# Editing a minibinder against a GyrI-like protein

A helix-borne tyrosine, with several binder side chains gathered around it, is the landmark of this site on a GyrI-like domain-containing protein from Paenibacillus. Every structure and every change in binding described here is predicted, not measured.

Target sequence: MNHEQELQEFKLEREIRVAGISVRTTNAEEGGPEGRLPGLWDRYFREGAPHPDKHQNPHLLYAVYTDYESDASGAYTVILGHEWQGQPNDGPQEANGYGEARLAAARYKVFETRRGPVYQVVGEAWGRIWNYFQNSAEQRAYTADYELYDLRNFDPENAVVSIYIALKS

Starting minibinder: MPEALYLLYSRLSDEAKRELDRFFRELRERVKRKGGDDRDFLGLMFYAYQFLARSARSGDISEAIDRAVEAVERILD

Modelled complex:
């Protein structure tokens, strides 16, 4: 039951701005028929995020969980997007369902998936994350957490995805 | 991946998991034959998940898979 896995820590030295398409939701809502996240992902892969000329490292897709009302039991915002290189006031605000997050310069616990179908392995990793923090003295900050997809050589049947969970300082 | 997708998959019987895995594998190959790429496949996969999540409230997803197949085939036509 207890996994003796060597988890890596990652220190993000500088804040990263991520902008993309977004929804606000809860885990309760996502567990039922009116869940919004599958539609958000569908939209991303069909249409992309707006303003691709403003994306830094556009092969890196960020799925950001942020604006937590409290912890994982409350509302939160999900953004599917890319690192933003545009000016702070330079406009993603006009698109309905568009949002921005800041990944704080902070420590993150990194959870890497096993290799396998993306629809299996990412969920399994979130299960490990929940178990880890239930049994750990380390505490989540609930600032922003993210999944990072490198789309250049991405094989959805044999994916490896890294999930970064913000830690309290 | 949202927690809801993990919860849906984790509650499936072993047979339902195999059926869903087969469906997605076949979908990926069909997208390739139609000249699409893995981004096209991922969009269709998440589109199909919308049908699965909305239809599989009782835990039986065989009919939901059939409906998702029909919907995806119309898009690929």
């Amino acid at each position: 039951m207890n996994h003796e896995q060597e988890l890596q820590e990652f220190k993000l030295e500088r804040e990263i701005r991520v902008a993309g398409i977004s929804v606000r939701t809860t885990n309760a809502e996502e567990g039922g028929p009116e869940g919004r996240l599958p539609g958000l992902w569908d939209r991303y892969f069909r249409e992309g995020a707006p303003h691709p000329d403003k994306h830094q490292n556009p092969h890196l897709l960020y799925a950001v969980y942020t604006d937590y009302e409290s912890d994982a039991s409350g509302a939160y915002t999900v953004i599917l997007g890319h690192e933003w290189q545009g000016q702070p006031n330079d406009g993603p605000q006009e698109a309905n369902g568009y949002g921005e997050a800041r990944l704080a310069a902070a420590r993150y616990k990194v959870f890497e998936t096993r290799r396998g179908p993306v629809y299996q392995v990412v969920g399994e990793a979130w299960g490990r994350i929940w178990n880890y923090f239930q049994n750990s003295a380390e505490q989540r900050a609930y600032t922003a957490d993210y999944e990072l997809y490198d789309l250049r050589n991405f094989d959805p049947e044999n994916a490896v995805v890294s999930i970064y969970i913000a830690l309290k300082s | 991946m949202p927690e809801a997708l993990y919860l849906l998959y984790s509650r499936l019987s072993d047979e339902a998991k195999r059926e869903l895995d087969r469906f997605f594998r076949e979908l990926r190959e069909r997208v390739k034959r139609k000249g699409g790429d893995d981004r096209d496949f991922l969009g269709l996969m998440f589109y199909a998940y919308q049908f699965l999540a909305r239809s599989a409230r009782s835990g039986d997803i065989s009919e939901a898979i059939d409906r998702a197949v029909e919907a995806v085939e119309r898009i690929l036509d």

The binder meets the target with an N-terminal loop and two helices. Each design edits the working design, the best so far, and is compared with it.

## 1. Position 39

Should phenylalanine in place of Arg39 be considered a gain-of-binding variant?

Prediction: No, it loses binding. Arg39, in the binder's second helix, rests against target Phe45. A ring might seem a natural partner, but the variant cannot be placed reliably, so its contacts are unknown.

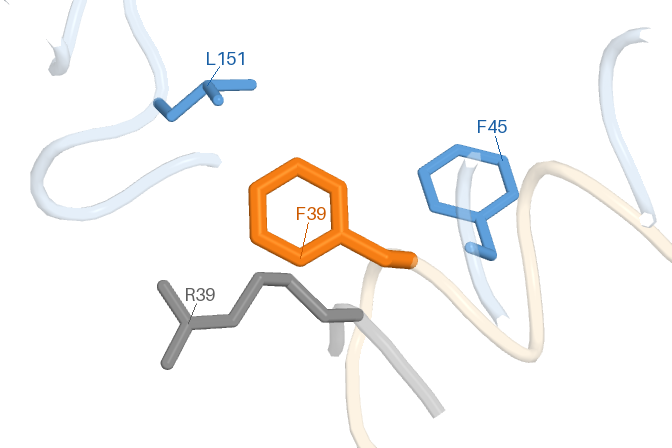
Phenylalanine in place of Arg39 near target Phe45 and Leu151, with the old side chain gray, the new orange and target residues blue. Each close-up shows one of several predicted models, with close polar atoms joined by dashes; the text follows the consensus of the predictions, so the two can differ.

## 2. Position 54

Is valine in place of Arg54 an upgrade?

Prediction: No, more of a sidegrade. Both side chains touch target Pro33 from the second helix, suggesting that this contact needs no charge. Arg54 stays.

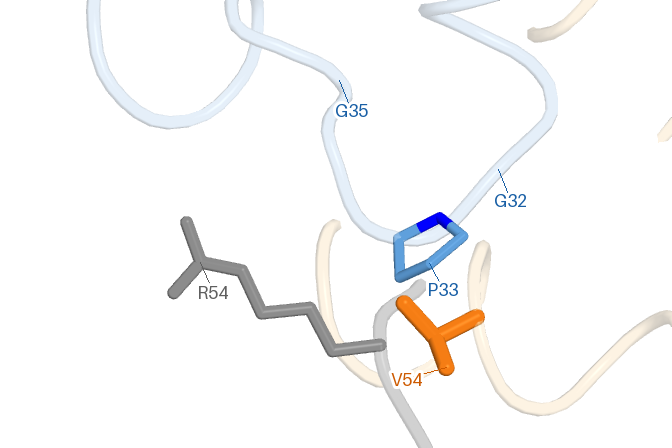
Valine in place of Arg54 near target Gly32, Pro33 and Gly35.

## 3. Positions 24 and 42

What consequence do glutamine in place of Phe24 and phenylalanine in place of Leu42 have for binding?

Prediction: Binding becomes weaker. Phe24, in the first helix, lies against target Tyr119, while Leu42, in the second, nestles among target Phe45, Phe154 and Pro156. No dependable arrangement emerges. Added polarity at 24 or added bulk at 42 could be responsible.

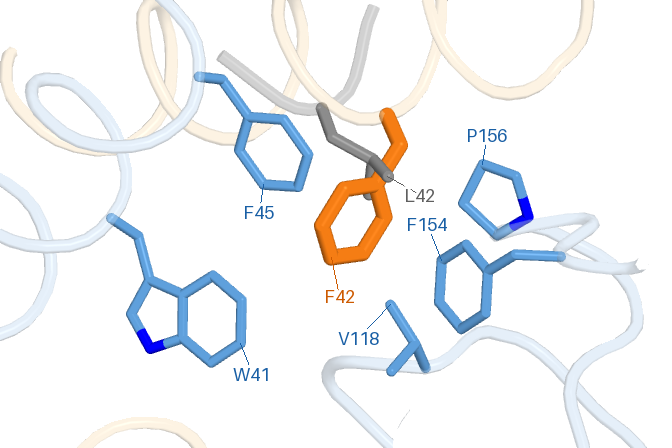
Phenylalanine in place of Leu42 near target Phe45, Phe154 and Pro156.

## 4. Position 54

Should methionine in place of Arg54 be considered a gain-of-binding variant?

Prediction: No, it probably loses binding. Arginine touches target Pro33, whereas the methionine variant's placement is uncertain. Valine is tolerated here, so lost charge alone is an unlikely explanation.

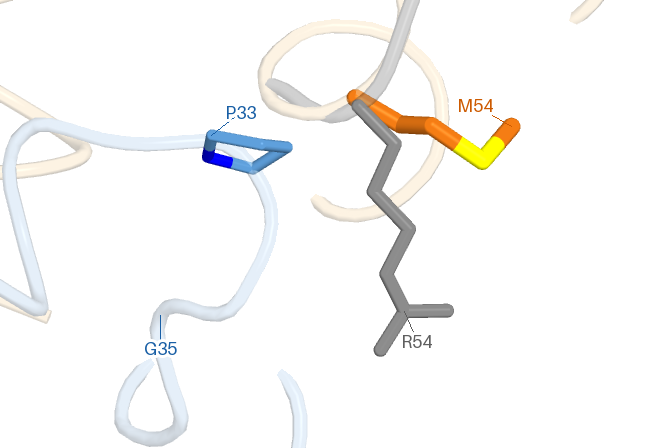
Methionine in place of Arg54, overlaid on the earlier pose near target Pro33 and Gly35.

## 5. Position 46

Is lysine in place of Phe46 an upgrade?

Prediction: No, a downgrade. From the second helix, Phe46 covers target Trp41, Asp42 and Phe45. Lysine could in principle pair with the aspartate, but no convincing complex forms. The target's rings probably need a broad, nonpolar partner.

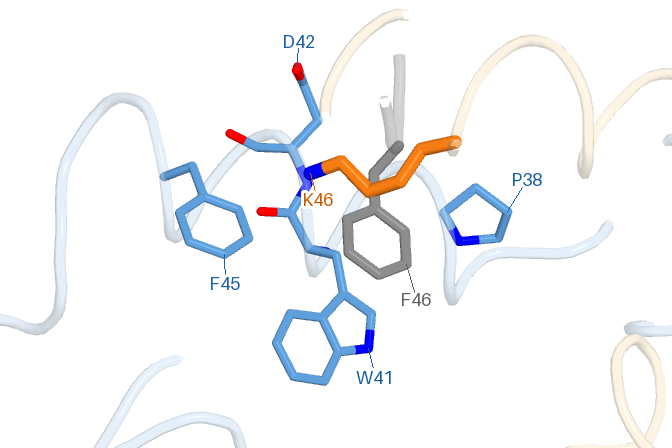
Lysine in place of Phe46 near target Trp41, Asp42 and Phe45.

## 6. Position 47

What consequence does arginine in place of Tyr47 have for binding?

Prediction: Essentially none. Tyr47 leans on target Asp42. Arginine keeps that contact and adds a salt bridge, but also approaches target Arg46, so attraction and repulsion may cancel. Tyr47 stays.

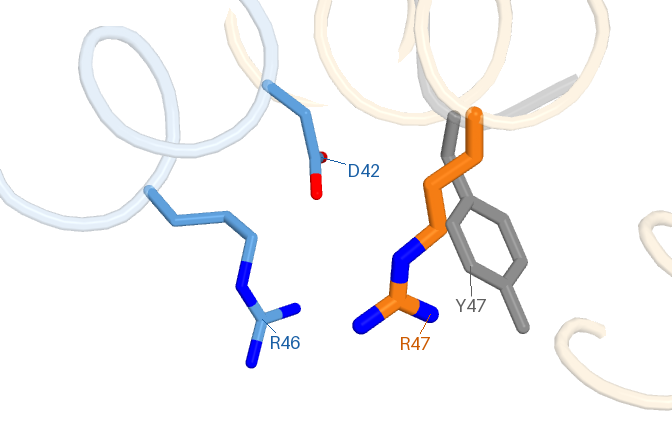
Arginine in place of Tyr47 near target Asp42 and Arg46.

## 7. Positions 1 and 49

Should asparagine in place of Met1, with leucine in place of Tyr49, be considered a gain-of-binding variant?

Prediction: Yes, it gains a great deal. Met1 touches target Val122, and its backbone hydrogen-bonds to target Tyr65, Trp126 and Glu147. Asn1 instead hydrogen-bonds to target Asn27 and lies against Tyr76 and Trp126. In the second helix, Leu49 only grazes target Tyr119, where Tyr49 makes firmer contact. This design alone cannot divide the credit, and both edits enter the working design.

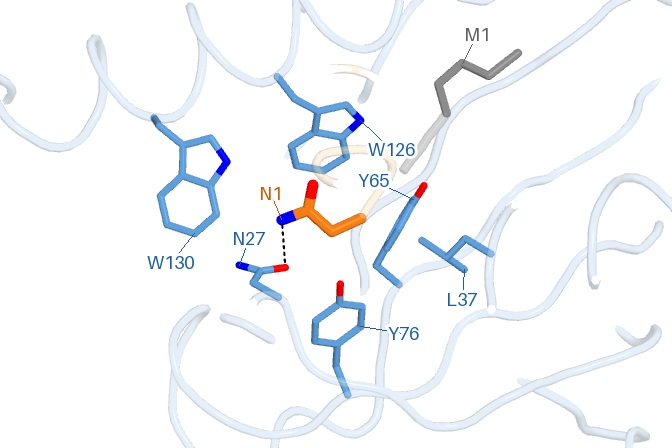
Asparagine in place of Met1, with the old binder overlaid on the new pose, near target Asn27, Tyr76 and Trp126.

## 8. Position 1

Is methionine in place of Asn1 an upgrade?

Prediction: No, a large downgrade. Methionine leaves asparagine's partners Asn27 and Trp126 for target Leu37 and Pro38, and binder Tyr9 and Asp21 lose their hydrogen bonds to target Gln120. Since Leu49 remains, this isolates the value of Asn1, which stays.

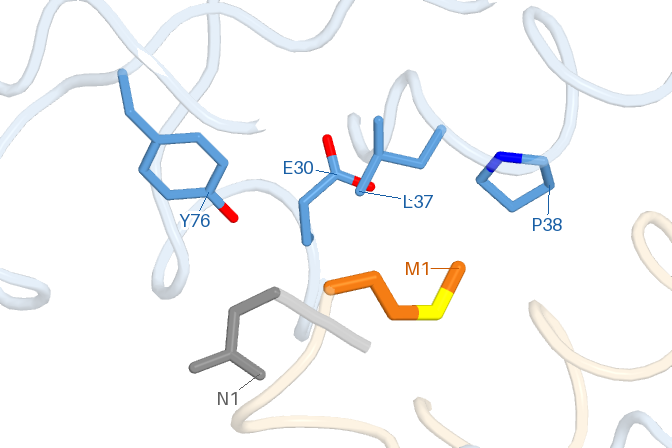
Methionine in place of Asn1, with the old binder overlaid on the new pose, near target Leu37, Pro38 and Tyr76.

## 9. Position 50

What consequence does arginine in place of Gln50 have for binding?

Prediction: Binding becomes weaker. Gln50, in the second helix, meets target Pro38 and Gly39. Arginine keeps only the proline and forms no salt bridge, so the shorter, neutral side chain seems to fit better.

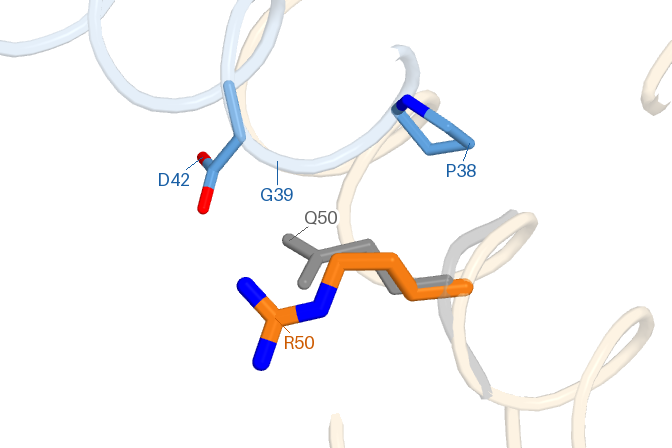
Arginine in place of Gln50 near target Pro38, Gly39 and Asp42.

## 10. Positions 5 and 20

Should isoleucine in place of Leu5, with valine in place of Leu20, be considered a gain-of-binding variant?

Prediction: Yes, it gains binding. Both leucines only brush the target. Ile5, in the loop, now settles against target Glu30 and Leu37, and Val20, in the first helix, against target Tyr119. Branching near the backbone may improve the fit, though neither edit is tested alone. Both join the working design.

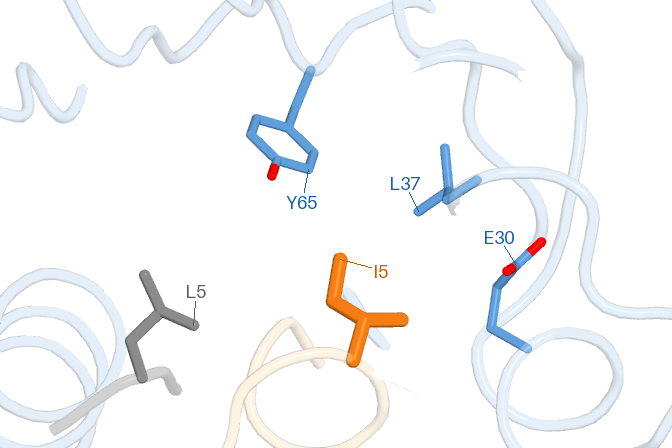
Isoleucine in place of Leu5, with the old binder overlaid on the new pose, near target Glu30 and Leu37.

## 11. Positions 1 and 21

Is methionine in place of Asn1, with glutamate in place of Asp21, an upgrade?

Prediction: No, a large downgrade. The binder shifts, and residue 1 moves from target Asn27 and Trp130 to Tyr65, Val122 and Glu147. In the first helix, Asp21 hydrogen-bonds to target Tyr119 and Gln120, which the longer glutamate only skims. Either edit could contribute.

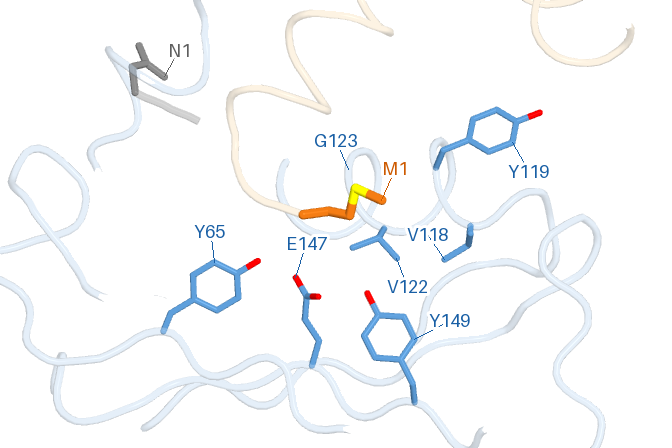
Methionine in place of Asn1, with the old binder overlaid on the new pose, near target Tyr65, Val122 and Glu147.

## 12. Position 42

What consequence does methionine in place of Leu42 have for binding?

Prediction: Binding becomes weaker. Methionine keeps leucine's partners, target Phe45, Phe154 and Pro156, and adds Val118. However, binder Tyr6 loses target Trp126 and Glu147, and binder Val20 loses Tyr119. The longer side chain may unsettle the fit elsewhere.

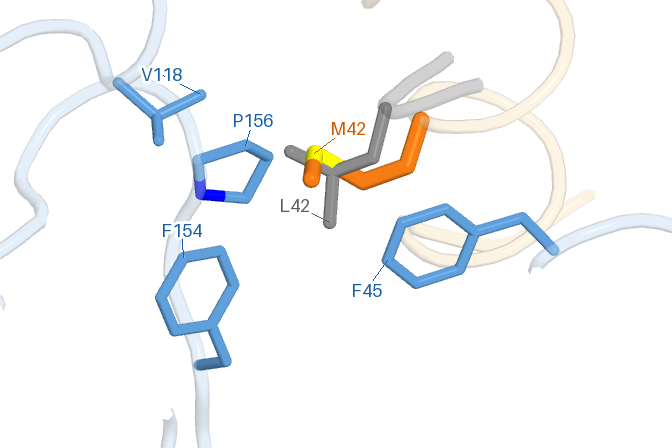
Methionine in place of Leu42 near target Phe45, Val118, Phe154 and Pro156.

## 13. Position 41

Should tyrosine in place of Phe41 be considered a gain-of-binding variant?

Prediction: Yes, it gains binding. This second-helix ring still rests on target Pro156, and its new hydroxyl allows a hydrogen bond to target Glu157. That plausibly outweighs the contacts lost by binder Pro2, Ala4 and Arg57. Tyr41 joins the working design.

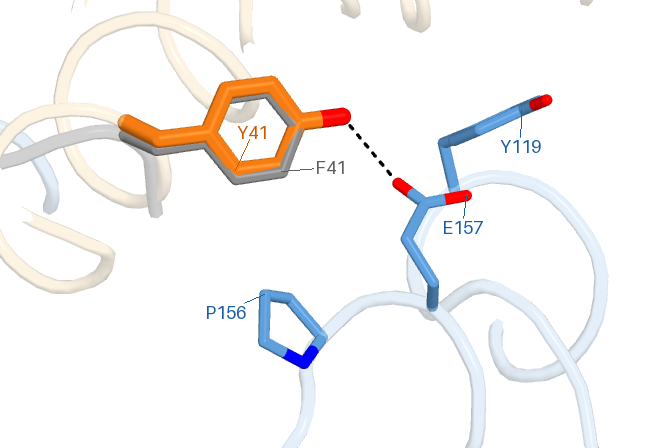
Tyrosine in place of Phe41 near target Pro156 and Glu157.

## 14. Position 1

Is methionine in place of Asn1 an upgrade in this setting?

Prediction: No, a downgrade. Asn1 now has no lasting target contact, while methionine reaches target Tyr65, Val122 and Glu147. The binder shifts, its Tyr6 losing the hydrogen bond to Glu147 and its Ile5 losing target Leu37. Methionine may seek a nonpolar berth at its neighbours' expense.

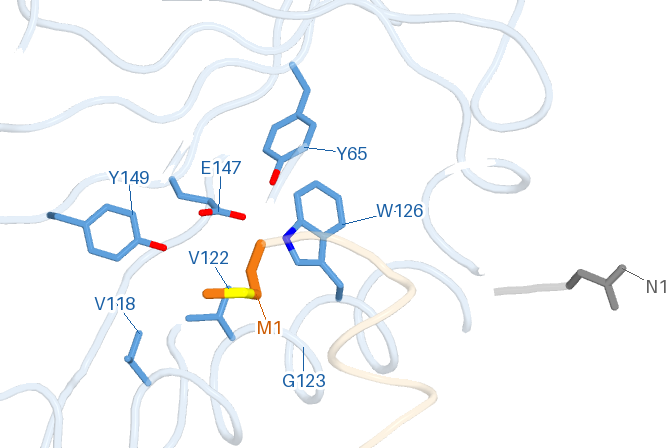
Methionine in place of Asn1, with the old binder overlaid on the new pose, near target Tyr65, Val122 and Glu147.

## 15. Position 4

What consequence does glycine in place of Ala4 have for binding?

Prediction: Essentially none. Alanine touches target Glu30 from the loop, whereas glycine hardly reaches it. The methyl group apparently contributes little. Ala4 stays.

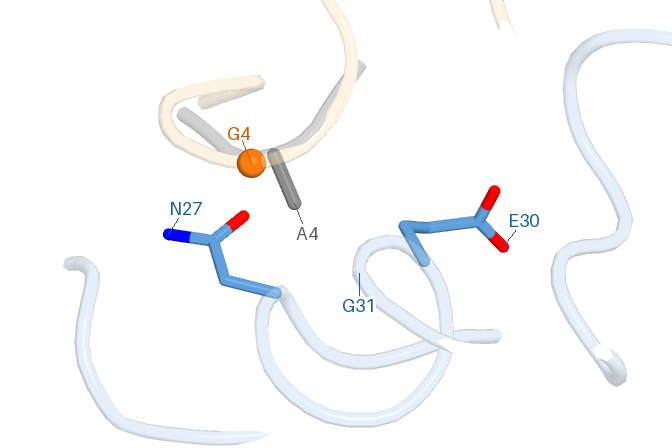
Glycine in place of Ala4 near target Glu30 and Gly31.

## 16. Positions 9 and 43

Should lysine in place of Tyr9, with methionine in place of Gly43, be considered a gain-of-binding variant?

Prediction: No, it loses a great deal. Tyr9, in the loop, lies across target Tyr119 and Gln120, hydrogen-bonding to the latter. Gly43, in the second helix, skirts target Trp41, Asp42 and Phe45. The variant finds no trustworthy placement, perhaps through the lost ring, crowding at 43, or both.

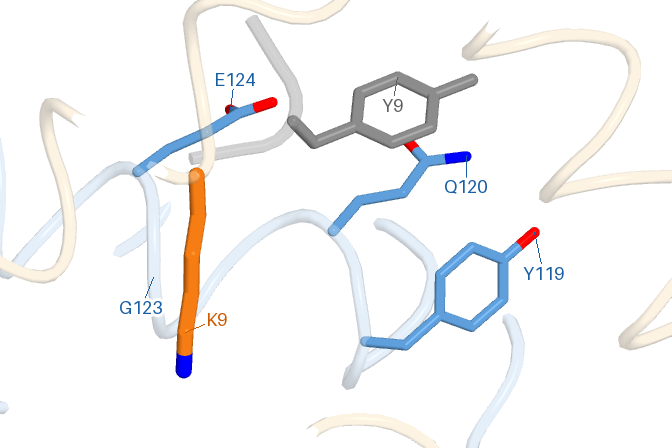
Lysine in place of Tyr9, overlaid on the earlier pose near target Tyr119 and Gln120.

## 17. Position 39

Is valine in place of Arg39 an upgrade?

Prediction: No, a downgrade. Valine touches target Phe45 as arginine does, but binder Phe46 loses contact with that ring. Since phenylalanine also fares poorly at 39, the position may prefer a flexible, polar side chain.

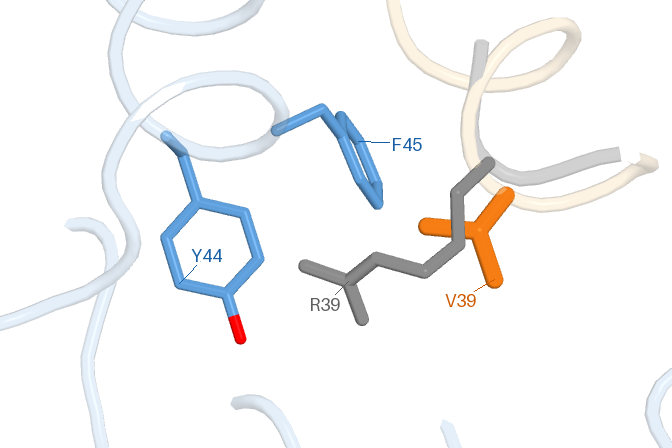
Valine in place of Arg39 near target Tyr44 and Phe45.

## 18. Position 57

What consequence does serine in place of Arg57 have for binding?

Prediction: Essentially none. Neither side chain holds a persistent target contact from this part of the second helix, which likely explains the indifference. Arg57 stays.

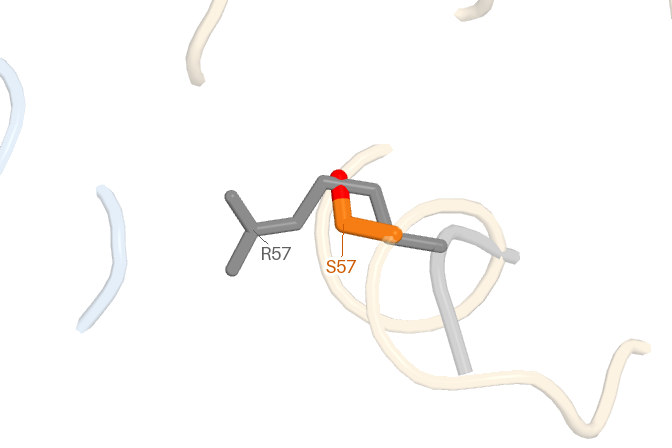
Serine in place of Arg57, with no target residue close enough to draw.

## What this target wants

The best design is number 13, which carries Asn1, Ile5, Val20, Tyr41 and Leu49 and is predicted to bind far better than the start.

Final sequence: NPEAIYLLYSRLSDEAKREVDRFFRELRERVKRKGGDDRDYLGLMFYALQFLARSARSGDISEAIDRAVEAVERILD

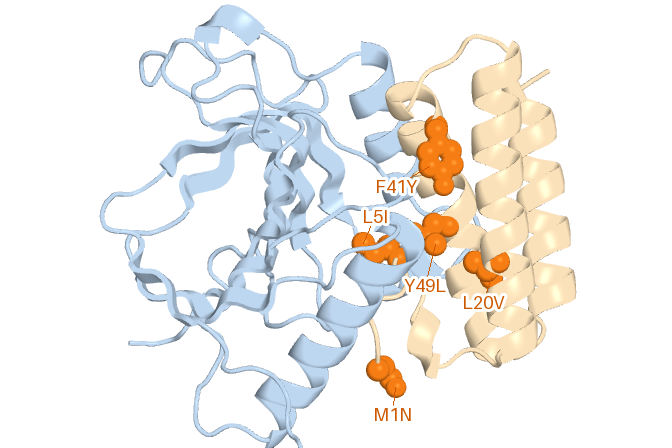
The final complex, with the target pale blue, the binder pale orange and the side chains changed from the start as orange spheres.

The predictions favor nonpolar cover for the target's aromatic rings. Binder Tyr9, Val20, Phe24, Met45 and Leu49 surround target Tyr119, while binder Leu42 and Phe46 cover the patch around target Phe45. In the loop, Ile5 meets target Leu37.

They also favor well-placed polar groups, most clearly the hydroxyl of binder Tyr41 beside target Glu157. The modelled interface further pairs binder Asp21 with target Tyr119 and Gln120, binder Tyr6 with target Tyr65 and Glu147, and binder Arg28 with target Asp155, though none of these is edited alone.

The predictions argue for asparagine over methionine at binder position 1, and against phenylalanine or valine at 39, methionine at 42, lysine at 46 and arginine at 50. Positions 4, 47 and 57 tolerate the edits tried, while 54 accepts valine but probably not methionine. A new contact seems most useful when it leaves the main ones intact.